Designing a nanobody against the mRNA interferase HigB

How does a binder grip a surface where amides, histidines and positive charges surround only a few oily side chains? Polar groups give up water when buried and need new partners, while nonpolar ones need a close fit. That is the problem posed by this site on the bacterial mRNA interferase HigB.

Target sequence: MNVVAKRILADFWTTHADAKGPVSAWYQEVSKAHWHSPQDIKRQYRSVDFLEHNRVVFDIKGNTYRIIGSVAYAQQAVFIKFVGTHAEYSKIDAKKVTL

Starting nanobody: EVQLVESGGGLVQPGGSLRLSCAASGFTFSEFNMYWVRQAPGKGLEWVATITFHEGGKYYVDSVKGRFTISRDNAKKSLYLQMNSLRAEDTAVYYCARFGGDYYDEDDFASALDYRGQGTLVTVSS

Here is the predicted structure of the unmutated complex.
């Protein structure tokens, strides 16, 4: 998948040093992945939530961090809508948040 | 500076074939997913095909599946589109494209492709 945009993740782990390893691993895994449906994502990540408009909520480093991506299956792209702590995630509307 | 230069367009009859080429420079070509997009007269940009940088994963819009083949040569920094069984509806300017990295509007995929060439015109006419 083509992940939009790596810069946003890198900015996040600059201020959250313990996120660098887990988030960069997630980025590398998704960049190599070929998702054609929600089932392909669920096979790779057991602990994801599917929302409207192809939004997917990923748990990173257990329950510490969250990433919301909008998945364009046909184009093989993932658009990052949110990256943050669990506490920050509980304050936003996951269906509407954007960067 | 990123540059993409398309070639191989022209006039062809329905059922004919063309091979498009794209020369890339100014970036590490082997590390990027590459795209073909097209713009028909009076219409917006349409995604046509994707080739991933690893394992050569290939993806197509439904209207061209089985007729078009995307390929790449990382040593030559080149992207290709083999177009077979061409139809009048394939008439468009074809662009080689790379992901630009700062797109935030999921409803307009074409805006995520900030880097594209000048395009090459394909005309399919009887």
């Amino acid at each position: 998948m083509n992940v939009v945009a790596k810069r946003i993740l890198a900015d996040f782990w600059t201020t959250h040093a313990d996120a660098k390893g887990p988030v960069s691993a997630w980025y590398q895994e998704v960049s190599k992945a070929h998702w054609h449906s929600p089932q392909d994502i669920k096979r790779q990540y057991r602990s994801v939530d599917f929302l409207e408009h192809n939004r997917v909520v990923f748990d990173i480093k257990g329950n510490t961090y969250r990433i919301i991506g909008s998945v364009a299956y046909a184009q093989q792209a993932v658009f990052i809508k949110f990256v943050g702590t669990h506490a920050e995630y509980s304050k936003i509307d996951a269906k509407k948040v954007t960067l | 500076e990123v540059q993409l230069v398309e070639s191989g367009g022209g006039l062809v009859q329905p059922g004919g074939s063309l091979r498009l080429s794209c020369a890339a420079s100014g970036f590490t070509f082997s590390e990027f997913n590459m795209y073909w997009v097209r713009q028909a007269p009076g219409k917006g940009l349409e995604w046509v095909a994707t080739i991933t940088f690893h394992e050569g994963g290939k993806y197509y819009v439904d209207s061209v599946k089985g007729r078009f083949t995307i390929s790449r040569d990382n040593a030559k920094k080149s992207l290709y589109l083999q177009m077979n069984s061409l139809r009048a509806e394939d008439t468009a300017v074809y662009y080689c494209a790379r992901f630009g990295g700062d797109y935030y509007d999921e409803d307009d995929f074409a805006s995520a492709l900030d880097y594209r060439g000048q395009g090459t015109l394909v005309t399919v006419s009887s």

All structures and binding outcomes here come from computed predictions of the interface, not from measurements. Residues are numbered sequentially along each chain, without an antibody scheme. Each step makes substitutions in the baseline, the best binder so far.

Step 1. Gly57Glu adds an acidic side chain in CDR2, where the glycine only grazes target His34. Does the modelled binder hold on any differently? Result: yes, it loses hold, and the baseline stays. The variant has no reliable pose, so there are no contacts to explain the loss.

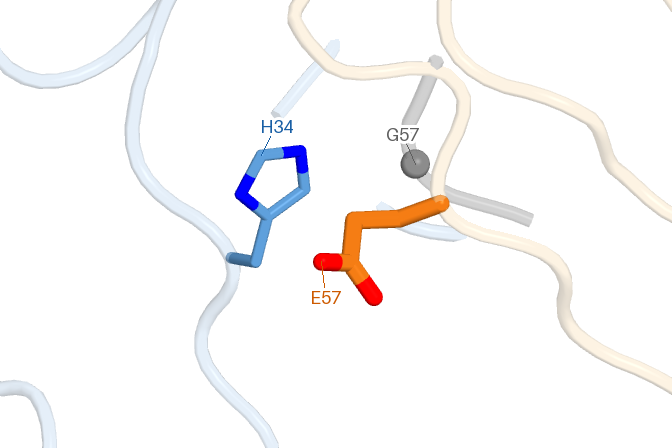
Gly57Glu beside target His34, with the old residue in gray, the new in orange and the target's in blue. Here and below, any dashes link polar atoms that lie close in one sampled model; the text counts only contacts that most of the models share.

Step 2. Tyr59Gln replaces a CDR2 tyrosine that hydrogen-bonds to target His34 and rests against target His36 and Gln76. Is this an improvement or a regression in predicted binding? Result: a regression, so the tyrosine stays. No convincing pose emerges. Glutamine can hydrogen-bond too, but probably cannot replace the ring's broad packing surface.

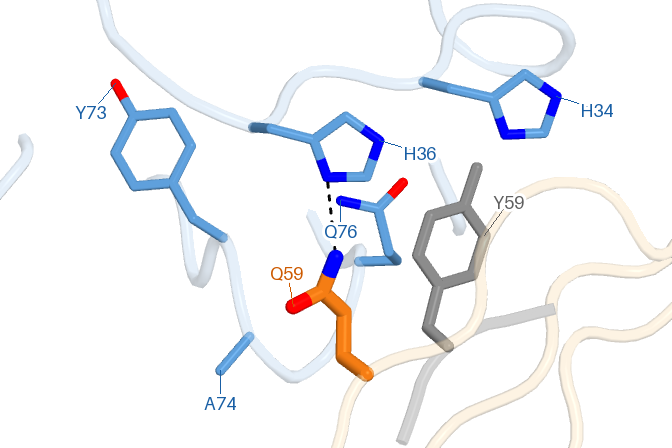
Tyr59Gln with target His34, His36 and Gln76.

Step 3. Phe99Ile exchanges a CDR3 ring lying against target Asn2 and Val4 for a branched aliphatic chain. Could it tighten the hold? Result: yes, a tighter hold is predicted, and this becomes the baseline. Ile99 meets target Val4 and Phe79, while binder Glu31 and Asn33 gain backbone hydrogen bonds to target Asn2. Binder Tyr104 leaves target Ile8 and Leu99, and binder Glu106 loses its salt bridge to target Lys81. The smaller side chain may let CDR1 settle closer, outweighing those losses.

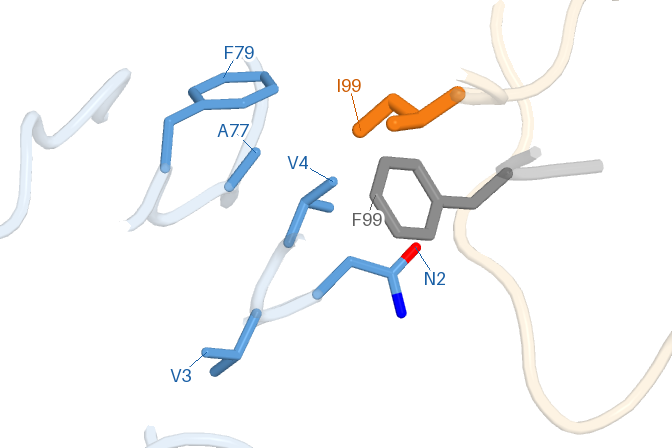
Phe99Ile with target Asn2, Val4 and Phe79.

Step 4. Thr52His+Glu106Trp changes two loops. In CDR2, Thr52 touches target His34 and Gln76. In CDR3, Glu106 contacts the target's His53 and Lys81, hydrogen-bonds to its Ser70 and pairs with its Arg55. Are the substitutions expected to enhance or reduce affinity? Result: they are expected to reduce it, and neither is kept. The pose shifts. His52 bonds to the target backbone at Met1, Ser31 and Ala33, and Trp106 reaches target Val4, Ile8, Phe79, Lys81 and Leu99. However, the salt bridge disappears, as do hydrogen bonds to target Asn2 and Ala74. The new contacts seem to displace better ones, though neither substitution can be blamed alone.

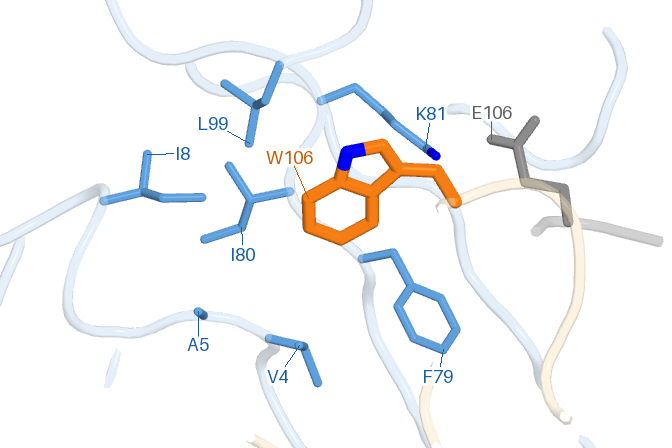
Glu106Trp with target Val4, Ile8, Phe79 and Lys81, the old binder laid onto the new pose.

Step 5. Gly57Glu is now made in the baseline carrying Ile99, where Gly57 has no lasting target contact. Does it improve predicted binding? Result: yes, and it is carried forward. Glu57 lies against target His34, a plausible partner for an acid. The same substitution lost in step 1, so its value depends on position 99, perhaps through how the binder sits.

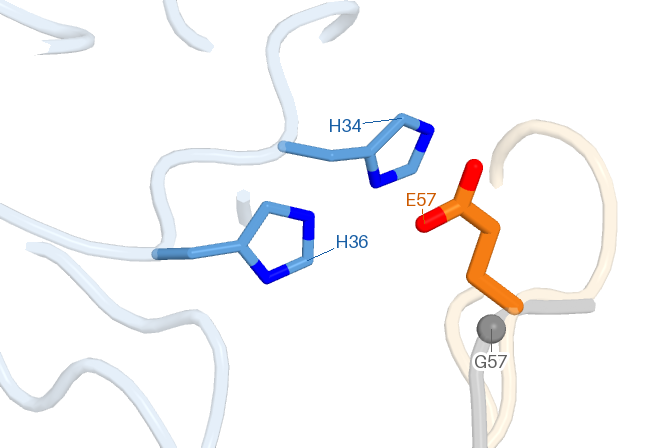
Gly57Glu with target His34 and His36.

Step 6. His54Tyr alters a CDR2 residue that leans on target Lys32 and His34 and bonds to the latter through its own backbone. Is the variant predicted to bind more strongly? Result: no, it is about equivalent, and His54 stays. Tyrosine reproduces those contacts, suggesting that either ring serves. Elsewhere, binder Tyr104 gains target Ala72 and binder Phe109 loses target Phe79.

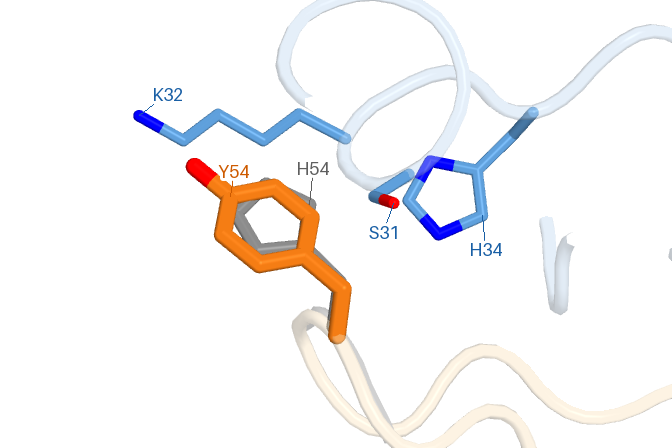
His54Tyr with target Ser31, Lys32 and His34.

Step 7. His54Gly removes the same side chain from its place against target Lys32 and His34. Does the modelled hold change? Result: yes, it weakens greatly, and the baseline stands. No dependable pose is found. Glycine retains the backbone groups, but the missing ring and added flexibility probably unsettle the loop.

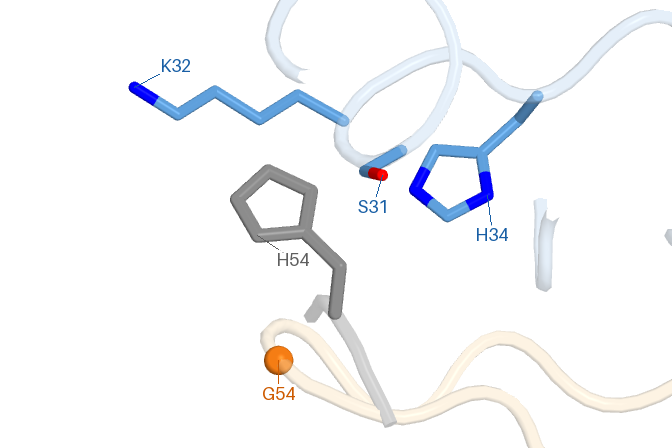
His54Gly with target Lys32 and His34, the variant laid onto the earlier pose.

Step 8. Glu106Ala trims the residue that touches target His53 and Ser70 and forms a salt bridge with target Arg55. Does predicted binding improve or regress? Result: neither; it is on par, and Glu106 remains. Alanine merely brushes target Ser70. The salt bridge apparently adds little, perhaps because pairing the charges only just repays their loss of water.

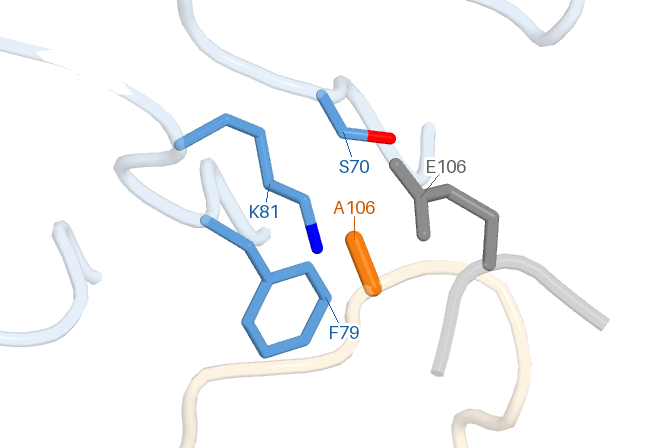
Glu106Ala with target Ser70, Phe79 and Lys81, the old binder laid onto the new pose.

Step 9. Ser30Asp+Ile99Leu changes a CDR1 serine with no persistent target contact and the isoleucine against target Val4 and Phe79. Could the pair give a tighter hold? Result: yes, the computed hold is tighter, and both join the baseline. Leu99 contacts target Asn2 and Phe79, binder Phe109 gains target Ala72, and Asp30 finds no steady partner. Leucine's different branching may fit better, but its effect cannot be separated from that of the added charge.

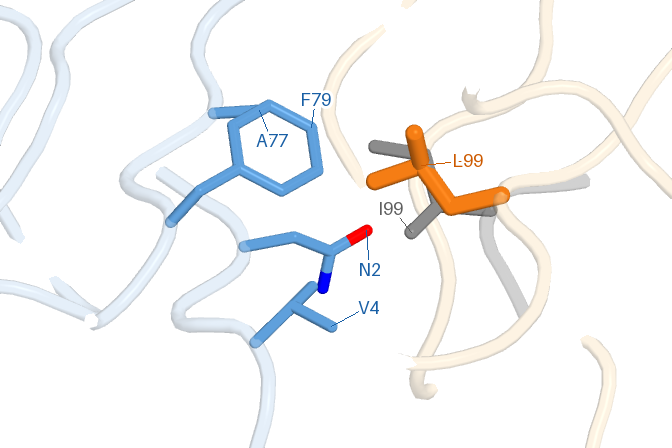
Ile99Leu with target Asn2, Val4 and Phe79.

Step 10. Phe109Glu puts an acid in place of a CDR3 ring nestled against target Ala72, Gln75 and Phe79. Should we expect higher or lower affinity? Result: much lower affinity is expected, so Phe109 stays. Glu109 only skims target Ser70, Ala72 and Gln75, while binder Tyr104 and Glu106 each lose some packing. A carboxylate is probably a poor match for this largely nonpolar patch.

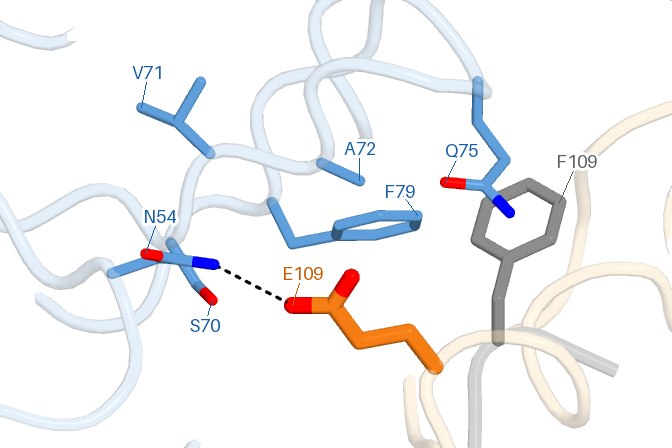
Phe109Glu with target Ser70, Ala72, Gln75 and Phe79.

Step 11. Thr50Ser takes a methyl group from a CDR2 residue that hydrogen-bonds to the backbone of target Ala74 and touches target Gln75. Is this an improvement in predicted binding? Result: no, a large regression, and it is discarded. The binder cannot be placed with confidence. Serine keeps a hydroxyl, so the methyl may be needed to pack or to aim the hydrogen bond.

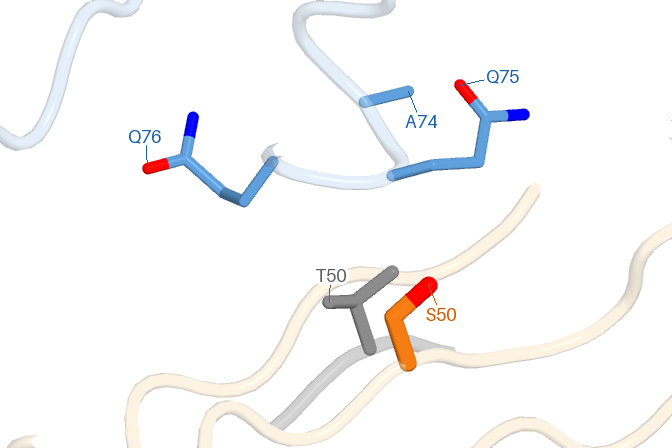
Thr50Ser with target Ala74, Gln75 and Gln76.

Step 12. Gly101Glu adds an acid in CDR3, where glycine lightly brushes target Val4. Is the variant a stronger binder than the baseline? Result: yes, it is predicted to be stronger and becomes the baseline. Glu101 only grazes target Val4 and Ala5, and binder Tyr104, Glu106 and Phe109 each lose some packing. The contacts do not explain the gain.

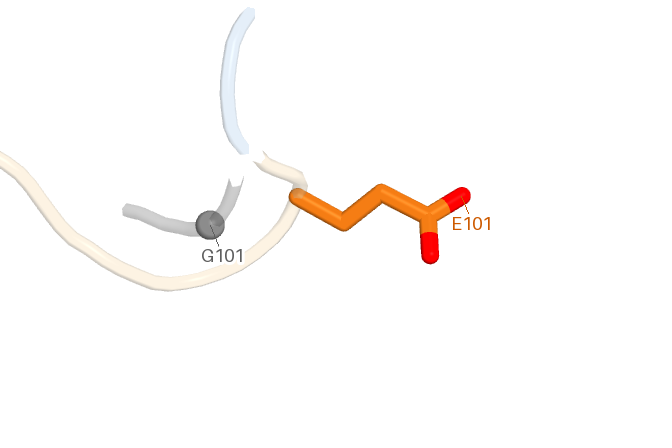
Gly101Glu, the old binder laid onto the new pose, with no target residue near enough to draw.

Step 13. Tyr35Thr shortens a CDR1 residue that lies against target Gln75 and hydrogen-bonds to its backbone. Does the binder hold on any differently? Result: yes, its predicted hold is far weaker, and Tyr35 stays. The pose becomes uncertain. Threonine's hydroxyl probably cannot reach as far, and there is no ring to cover the glutamine.

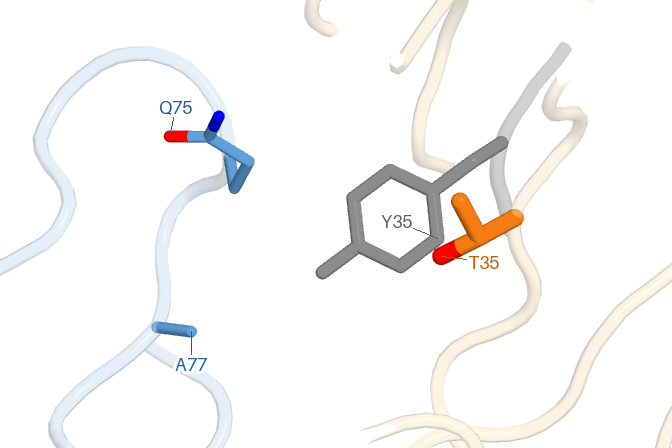
Tyr35Thr with target Gln75 and Ala77.

Step 14. Asp105Trp places a large ring at a CDR3 position in faint contact with target Lys81. Is that an improvement or a regression in computed binding? Result: a regression, so Asp105 remains. Trp105 lies against target Thr98 and Leu99, with hydrogen bonds to target Lys81 and the Leu99 backbone, and binder Tyr103 gains target Ile8. These additions do not explain the loss, though giving up an acid near a lysine might contribute.

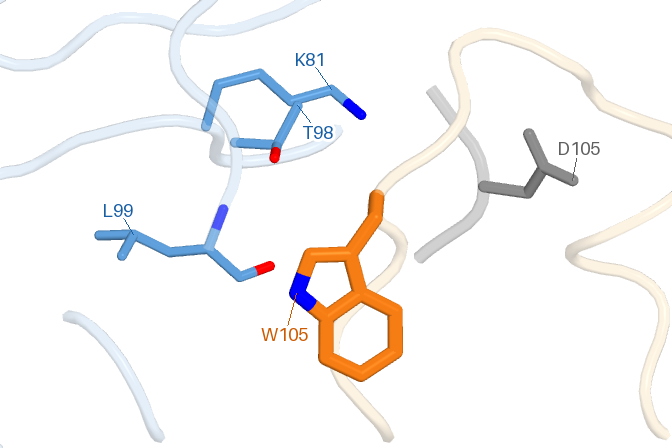
Asp105Trp with target Lys81, Thr98 and Leu99.

Step 15. Phe109Thr puts a small polar residue in place of the ring, which now rests on target Gln75. Could this tighten the hold? Result: no, the modelled hold is much looser, and the baseline is unchanged. No trustworthy pose emerges. Since neutral threonine and charged glutamate both fare badly, losing the ring is the likely common cause.

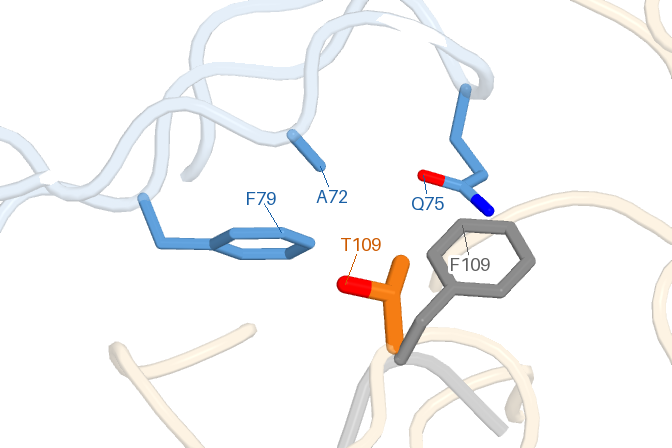
Phe109Thr with target Ala72, Gln75 and Phe79, the variant laid onto the earlier pose.

Step 16. Glu55Leu+Glu101Phe makes two acids hydrophobic. Glu55 in CDR2 just reaches target His34, and Glu101 skims target Val4 and Ala5. Is the pair expected to enhance or reduce affinity? Result: it is expected to reduce it, and is not kept. Leu55 settles against target His34, while Phe101 stays marginal. Binder Phe109 regains target Ala72, but binder Tyr59 loses its hydrogen bond to target Gln76. That bond or the lost charges may matter, but neither substitution is tested alone.

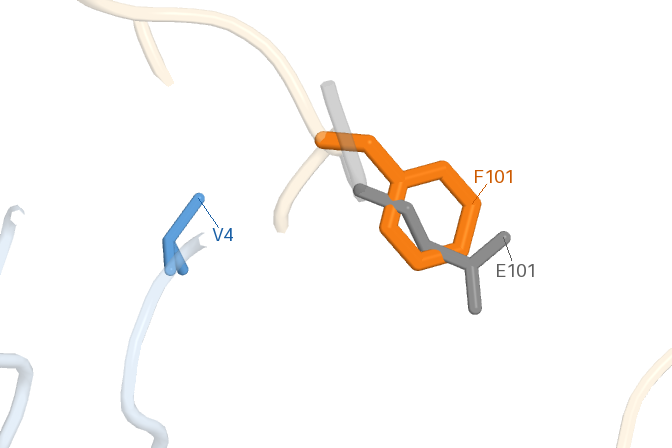
Glu101Phe with target Val4.

The best design is the baseline from step 12, carrying Ser30Asp+Gly57Glu+Phe99Leu+Gly101Glu. It is predicted to bind far better than the starting nanobody, with a confidently modelled interface.

Final sequence: EVQLVESGGGLVQPGGSLRLSCAASGFTFDEFNMYWVRQAPGKGLEWVATITFHEGEKYYVDSVKGRFTISRDNAKKSLYLQMNSLRAEDTAVYYCARLGEDYYDEDDFASALDYRGQGTLVTVSS

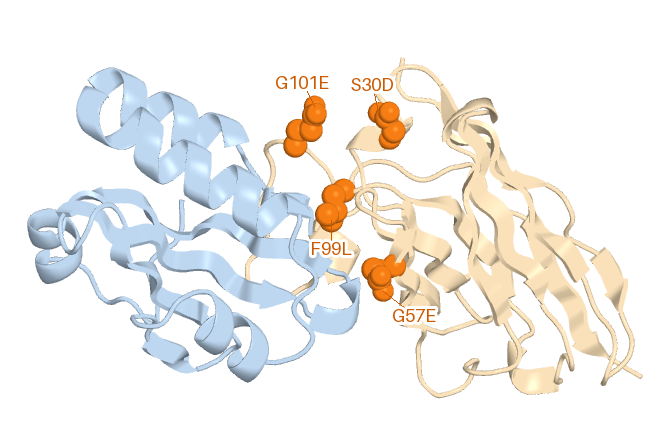
The whole final complex, with HigB in pale blue, the binder in pale orange and side chains that differ from the start as orange spheres.

What does HigB want from a binder? The predictions favor close packing and hydrogen bonds around target Ala74, Gln75 and Gln76. Binder Tyr35, Thr50, Tyr59 and Phe109 supply these, alongside the untested framework residue Trp47. That means tyrosines at 35 and 59, a branched hydroxyl side chain at 50 and a nonpolar ring at 109. Near target His34, the predictions favor a ring at binder position 54, either histidine or tyrosine. At binder position 99 they prefer a branched aliphatic chain to phenylalanine, with the CDR1 backbone bonding to target Asn2.

At the binder's edges, the predictions favor glutamate at 101 and, once Phe99 is replaced, at 57, while the salt bridge from 106 appears dispensable. They disfavor shrinking the side chains around target Gln75, even by a methyl group, and stripping position 54 to glycine. Every variant that trades acids for bulky hydrophobic residues also loses predicted affinity, even when it gains new contacts.